Antibody edits against a Roadblock/LAMTOR2 domain protein

The target, a Roadblock/LAMTOR2 domain-containing protein from Caldisericota: MDTILNELSKVEGVRGVAIVSTDGLIVEANLPQDLDPDAVAGMCATSFRNSVTTAKVLGSGKVKHVLIETEMDFIIFSSIGNGFLAVVSSRKVNLGFLRIKIDKAVKEIKEKMLEE

The starting antibody Fv, numbered sequentially along each chain: VH: EVQLVESGGGLVQPGGSLRLSCAASGFTFSSYFMHWVRQAPGKGLEWVAVIRPSLGSTAYADSVKGRFTISADTSKNTAYLQMNSLRAEDTAVYYCARAKVPLFPLLYYWGQGTLVTVSS VL: DIQMTQSPSSLSASVGDRVTITCRASQDIDIFLAWYQQKPGKAPKLLIYSADKLASGVPSRFSGSGSGTDFTLTISSLQPEDFATYYCQQHLSYSTTFGQGTKVEIK

Predicted structure:
Amino acid sequence: MDTILNELSKVEGVRGVAIVSTDGLIVEANLPQDLDPDAVAGMCATSFRNSVTTAKVLGSGKVKHVLIETEMDFIIFSSIGNGFLAVVSSRKVNLGFLRIKIDKAVKEIKEKMLEE
Amino acid sequence: EVQLVESGGGLVQPGGSLRLSCAASGFTFSSYFMHWVRQAPGKGLEWVAVIRPSLGSTAYADSVKGRFTISADTSKNTAYLQMNSLRAEDTAVYYCARAKVPLFPLLYYWGQGTLVTVSS
Amino acid sequence: DIQMTQSPSSLSASVGDRVTITCRASQDIDIFLAWYQQKPGKAPKLLIYSADKLASGVPSRFSGSGSGTDFTLTISSLQPEDFATYYCQQHLSYSTTFGQGTKVEIK
Repeated sequence: MDTILNELSKVEGVRGVAIVSTDGLIVEANLPQDLDPDAVAGMCATSFRNSVTTAKVLGSGKVKHVLIETEMDFIIFSSIGNGFLAVVSSRKVNLGFLRIKIDKAVKEIKEKMLEE
Repeated sequence: EVQLVESGGGLVQPGGSLRLSCAASGFTFSSYFMHWVRQAPGKGLEWVAVIRPSLGSTAYADSVKGRFTISADTSKNTAYLQMNSLRAEDTAVYYCARAKVPLFPLLYYWGQGTLVTVSS
Repeated sequence: DIQMTQSPSSLSASVGDRVTITCRASQDIDIFLAWYQQKPGKAPKLLIYSADKLASGVPSRFSGSGSGTDFTLTISSLQPEDFATYYCQQHLSYSTTFGQGTKVEIK
């Protein structure tokens, strides 16, 4: 898990990455030191769950990604099944490239979920 | 290899307090979620609490919120369950458990259990 | 909390029988369901995870199926060592929950 997050953190513009359970528990994190990891995880999990509910109400199927575009950053939640990968990135990032890297990371995380 | 040993169980009066310990060995303690699961005599399994020792993240079953506190001391490779305001329905064998892998709460490793009896 | 309801609460069966136990979740848990076996005086043993995947060392006579809210554990040919209590567990969240259990008895 640490290796996957470390590699994703190397993408230019990425400021923080975390794996969070759907109930807001941090599984792994590489976040800026000025953030309270538990508070961030709790708020991110609430946002992700609301997005899942929205998709369900609209009949749109399972949530794959949530994008929050702010003045300064992209905040991306990507489903890993029983949790999600959270990525905070500056807006200067090539979003297409970042999404490819996120998809690779999600695949690797899912493979590690079943490893014994 | 992987071993979990619970201790601290005993007889306690209603309203009393007790602290359970789970001594862990054979793995990198801080890397895994640690769980407490209890089983009342003749009854089924009830999940109680979870902690991520390295991060301090916790969650509790509704039945114990506000009364029980899970904690961990990574220097001692030990998880704890502080149980306050004990009730008769808290009478159970208490197991500590660890997941097979860090990401899933698939409780593969279990201790032997320690009995807590709450009775007058 | 996600509530897990098992049925039946107990059953009697003979060696060689096919045994089926069901588990229903109070909400959609996708495939995130596990099954455990517990013998008297012992801690539970993980049998199946992610609905249909066998844990290491579990005999192939055990199988699981289901998704969403309805799940099944099947023992294709019951053996003497299979008389035990079986629990389902949702592992969608770390605030995990168990079913009430199903006791499988000889007869």

All structures and changes in binding described here are computed predictions, not laboratory measurements.

Step 1. What does heavy-chain Y108N, in CDR-H3, do to the starting design? Result: It comes out behind in the prediction. The edit exchanges a large aromatic ring for a small polar amide. The model cannot place the antibody on the target with confidence either before or after it, so no contact explains the drop. The starting design is kept.

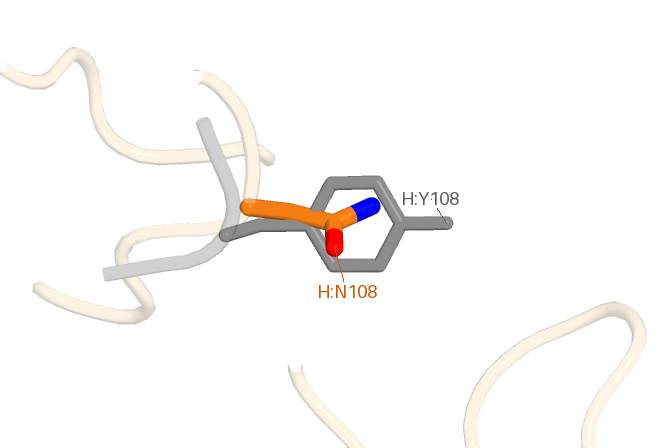
Heavy-chain Y108N, with no target residue near enough to draw; close-ups show the old side chain in gray, the new one in orange and target residues in blue. Throughout, dashed lines are the polar contacts of just the one model drawn; the description keeps to bonds found in a majority of the models.

Step 2. How does heavy-chain F33I, in CDR-H1, fare? Result: This variant ranks lower than the starting design. Isoleucine keeps the position hydrophobic but replaces a flat ring with a shorter, branched side chain. Shape may therefore matter here, although the placement of both versions is too uncertain to show it. F33 stays.

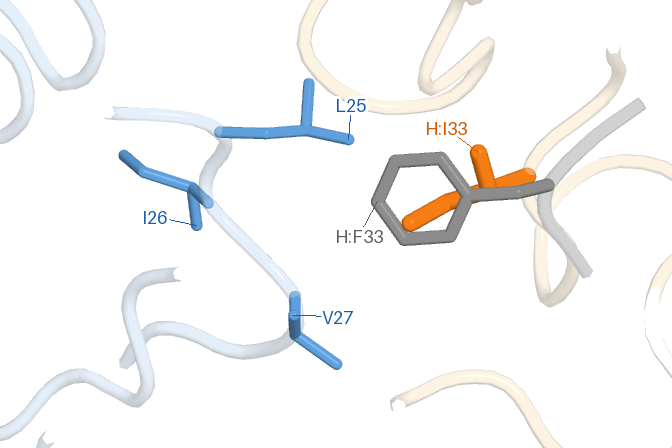
Heavy-chain F33I with target L25, I26 and V27.

Step 3. What follows from light-chain S50F, in CDR-L2? Result: The design ranks about level with the start. A small hydroxyl side chain gives way to a bulky ring, yet the antibody still finds no reliable position on the target. The extra hydrophobic surface brings no evident benefit, and the edit is not kept.

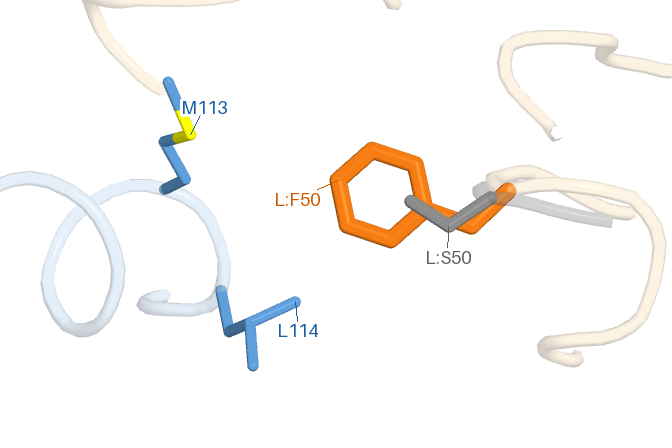
Light-chain S50F with target M113 and L114.

Step 4. What is the effect of heavy-chain K100A, in CDR-H3? Result: The antibody is less likely to bind, by the model. Alanine removes both the positive charge and the long reach of lysine. Either could be useful against a target rich in acidic residues, but neither complex is dependable enough to say which. K100 is retained.

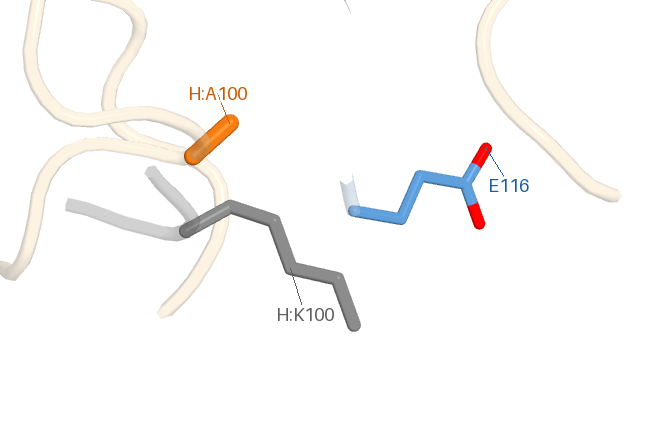
Heavy-chain K100A with target E116.

Step 5. How does the design respond to heavy-chain S57W, in CDR-H2? Result: It is expected to be a weaker binder than the start. Tryptophan needs far more room than serine and cannot offer the same small hydroxyl group. Crowding is one possible cause, though the binding arrangement remains unresolved with either residue. The serine stays.

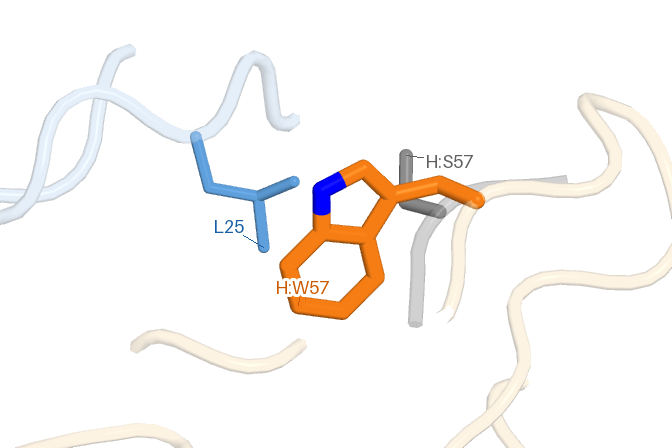
Heavy-chain S57W with target L25, the old binder superimposed on the new pose.

Step 6. What happens with light-chain L92N, in CDR-L3? Result: The variant comes out behind in the prediction. Asparagine is close to leucine in size but polar, which hints that nonpolar surface is preferred here. There are no trustworthy contacts to check this against. The starting design is still the best design so far.

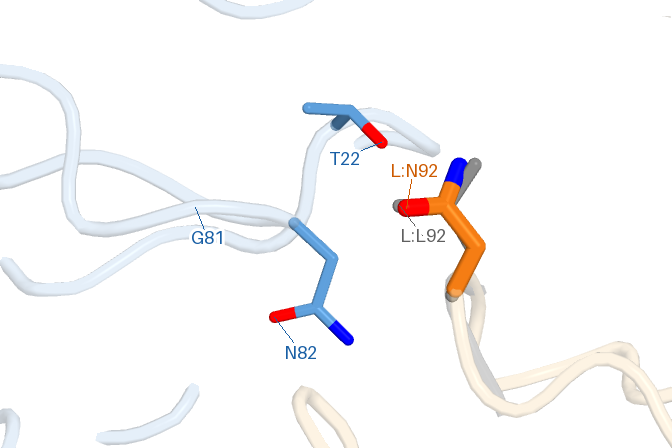
Light-chain L92N with target T22, G81 and N82.

Step 7. What does light-chain Y49S, in the framework just before CDR-L2, change? Result: The predicted binding is essentially unchanged. The tyrosine belongs to a complex too uncertain to read, and the serine makes no consistent contact with the target. Removing the ring has no apparent cost at this stage, but it brings no gain either and is not carried forward.

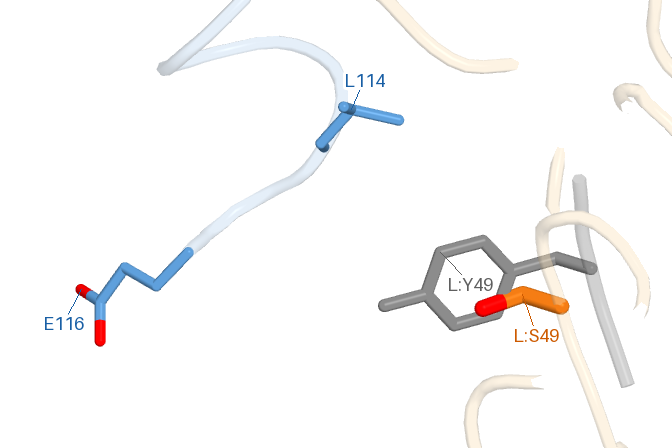
Light-chain Y49S with target L114 and E116.

Step 8. How do heavy-chain P102Y, in CDR-H3, and light-chain Y49F, in the framework, fare together? Result: The pair comes out far ahead in the prediction. Where the previous design had no reliable placement, heavy-chain Y102 now rests against target M1 and V27 and forms a hydrogen bond with target E28. Tyrosine suits such a mixed surface, with a ring for the nonpolar side chains and a hydroxyl for the carboxylate. Replacing proline also frees the loop's backbone. Light-chain F49 has no persistent target contact, which makes the heavy-chain edit the more plausible cause, but neither edit is tested alone. Both enter the best design so far.

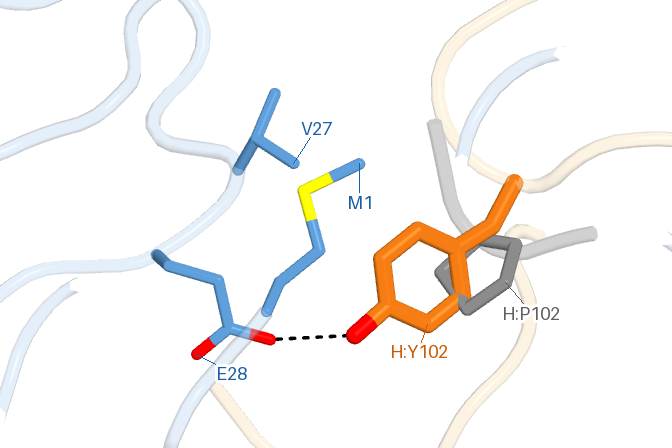
Heavy-chain P102Y with target M1, V27 and E28.

Step 9. What comes of combining heavy-chain F33I, in CDR-H1, with light-chain D30P, in CDR-L1? Result: The combination is predicted to destabilize the complex severely. Before the edits, heavy-chain F33 lies against target L25 and V27, and light-chain D30 forms a salt bridge with target K62. Afterward the model can no longer position the antibody with confidence. Isoleucine may cover the hydrophobic patch less well than the ring, while proline has no charge to pair with lysine and restricts the backbone. F33I also ranks lower alone in step 2, but on a different background, so the loss here cannot be divided between the edits. Both are discarded.

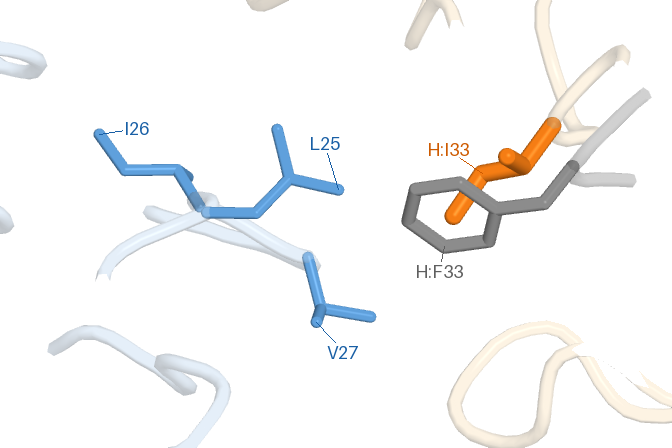
Heavy-chain F33I with target L25, I26 and V27.

Step 10. Where does light-chain Y94I, in CDR-L3, leave the design? Result: It ranks higher than the best design so far. Like the tyrosine, the isoleucine touches target S21 and L25 and makes a backbone hydrogen bond to target D23. Elsewhere, heavy-chain S57 loses its contact with target L25. With the partners at position 94 unchanged, the contacts do not account for the gain, though a compact aliphatic side chain may simply fit better beside the leucine. The edit is kept.

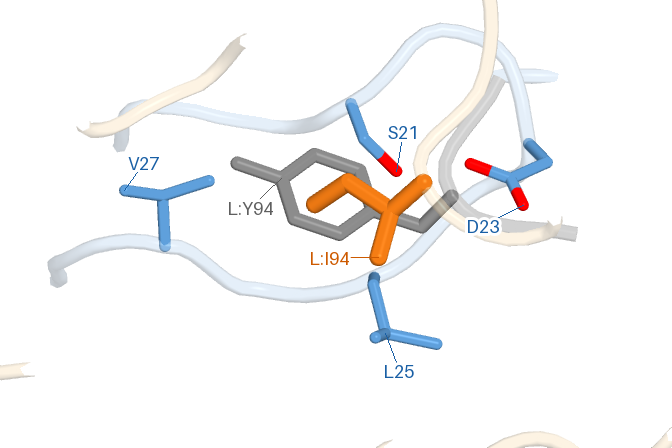
Light-chain Y94I with target S21, D23, L25 and V27.

Step 11. What does heavy-chain Y108N do when made on the best design so far? Result: The antibody is now more likely to bind, by the model. The tyrosine has no stable target contact, and the asparagine only grazes target E116, but the antibody shifts on the target. Heavy-chain K100 gains a hydrogen bond to the backbone of target E115, while heavy-chain Y102 gains a backbone hydrogen bond to target N82 and a contact with target K112. In exchange, heavy-chain V101 and F104 leave target M113, and heavy-chain L103 leaves target V27. The benefit seems to come indirectly, through the reseating of CDR-H3. The same edit comes out behind in step 1, so its value depends on the rest of the design. N108 is carried forward.

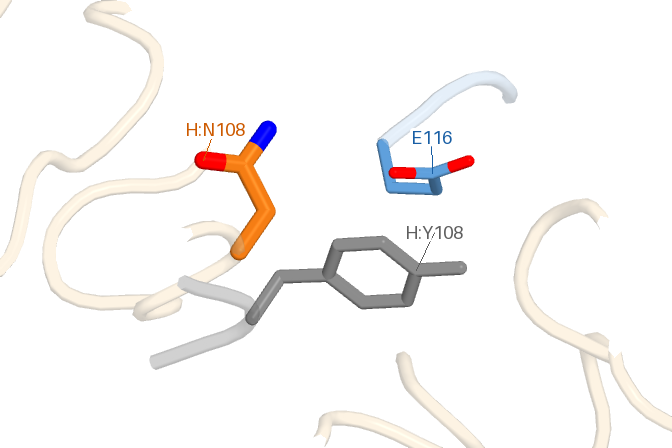
Heavy-chain Y108N with target E116.

Step 12. What is the outcome of heavy-chain Y102Q, in CDR-H3? Result: This variant is expected to be a weaker binder than the best design so far. In the shifted pose, the tyrosine sits against target I19, I109 and K112, hydrogen-bonds to target D2 and makes its backbone hydrogen bond to target N82. Glutamine touches target M1, K112 and M113 and keeps neither bond. Heavy-chain F104 also loses target V27, and light-chain F49 loses target E115. New hydrogen bonds appear from heavy-chain K100 to target E116, light-chain H91 to target N82 and light-chain L92 to target T22, all involving backbone, but they evidently do not compensate. A polar amide is probably a poor match for this largely hydrophobic site. Y102 stays.

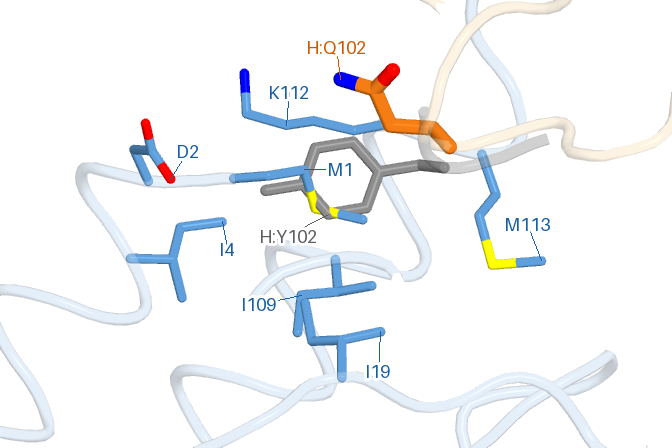
Heavy-chain Y102Q with target M1, D2, I4, I19, I109, K112 and M113.

Step 13. How does heavy-chain Y102V compare? Result: It comes out about even with the best design so far in the prediction. Valine gives up the tyrosine's hydrogen bond to target D2 and its contacts with target I19 and I109, and light-chain F32 loses target M113. Like glutamine, valine lies against target M1, K112 and M113, but it is nonpolar and preserves the backbone hydrogen bond to target N82. Taken together, the variants suggest that hydrophobic character and this backbone bond matter more than the ring or its hydroxyl. With nothing gained, the tyrosine is retained.

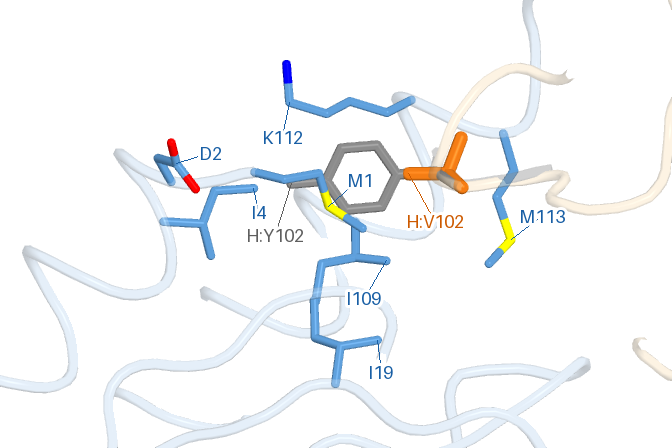
Heavy-chain Y102V with target M1, D2, I4, I19, I109, K112 and M113.

Step 14. What do heavy-chain T58I, in CDR-H2, and heavy-chain P105L, in CDR-H3, do together? Result: They are predicted to stabilize the complex. Position 58 only brushes target L25 with either side chain, and position 105 has no lasting target contact before or after. The changes appear elsewhere: heavy-chain F104 moves from target N82 to L25, and heavy-chain N108 and light-chain L46 settle against target E116. Heavy-chain F33 loses target L25, and light-chain S95 loses a backbone hydrogen bond to target D23. Removing the proline may let CDR-H3 bring its phenylalanine to a more hydrophobic partner, but the effects of the two edits cannot be separated. Both are kept.

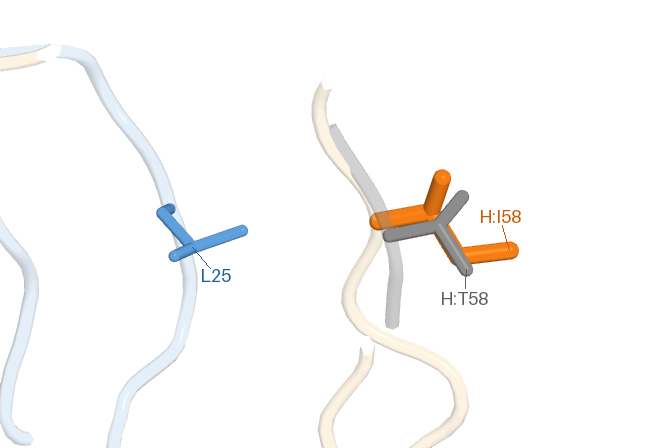
Heavy-chain T58I with target L25.

Step 15. What difference does heavy-chain L55M, in CDR-H2, make? Result: The design is about as likely to bind as before, by the model. Leucine skims target I26, V27 and E28, whereas the longer, more flexible methionine lies against target A29. Trading one peripheral contact for another seems to matter little, and L55 stays.

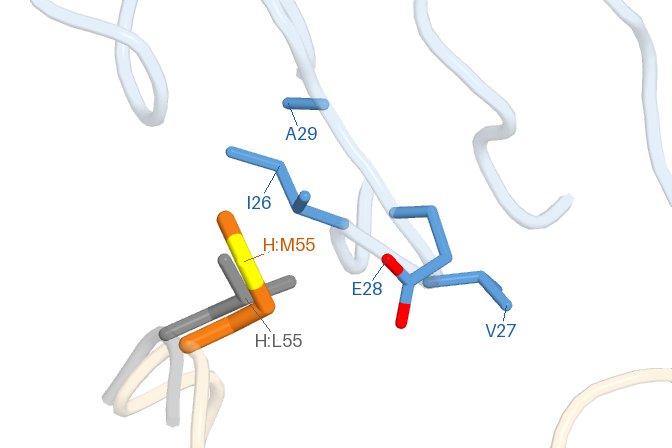
Heavy-chain L55M with target I26, V27, E28 and A29.

The best design overall is the one from step 14. It carries heavy-chain T58I, P102Y, P105L and Y108N with light-chain Y49F and Y94I, ranks far higher than the start and has a confidently predicted interface.

Its sequence: VH: EVQLVESGGGLVQPGGSLRLSCAASGFTFSSYFMHWVRQAPGKGLEWVAVIRPSLGSIAYADSVKGRFTISADTSKNTAYLQMNSLRAEDTAVYYCARAKVYLFLLLNYWGQGTLVTVSS VL: DIQMTQSPSSLSASVGDRVTITCRASQDIDIFLAWYQQKPGKAPKLLIFSADKLASGVPSRFSGSGSGTDFTLTISSLQPEDFATYYCQQHLSISTTFGQGTKVEIK

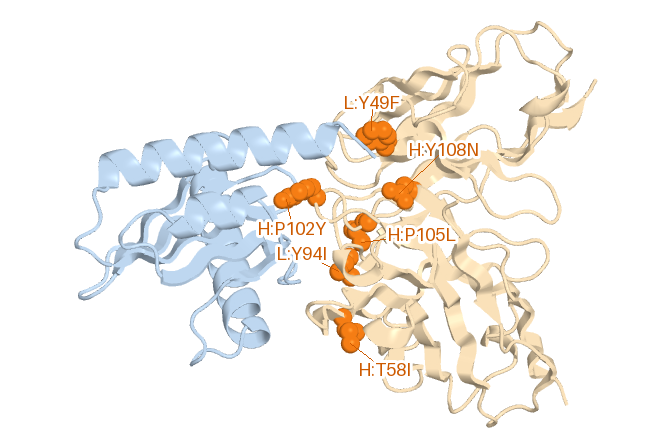
The whole final complex, with the target in pale blue, the binder in pale orange and the side chains that differ from the start as orange spheres.

What does this target want from a binder? The predictions favor hydrophobic cover for the strand and loop surface around target L25 and V27, supplied by heavy-chain F33, V101 and F104 and light-chain I94. They also favor a hydrophobic residue at heavy-chain 102, where tyrosine reaches target I19 and the helix residues I109 and K112 and bonds to N82 through its backbone. Valine does about as well there. Nearby, heavy-chain L103 and light-chain F32 cover target M113, and light-chain L92 touches target N82.

Around this core, the modelled complex pairs opposite charges: heavy-chain R52 with target E28, and light-chain D30 with target K62. The small heavy-chain S57 hydrogen-bonds to the backbone of target I26. The target's end, L114 to E116, lies against light-chain F49, with heavy-chain K100 bonding to the E116 backbone and heavy-chain N108 alongside. Several of these roles rest on modelled contacts alone, with no edit to test them.

The predictions disfavor glutamine at heavy-chain 102 and, strongly, heavy-chain F33I combined with light-chain D30P. With less certainty, because the pose is unresolved in those steps, they also disfavor tryptophan at heavy-chain 57, alanine at heavy-chain 100 and asparagine at light-chain 92. Asparagine at heavy-chain 108 is favored only in the later design, where the hydrophobic contacts are already in place.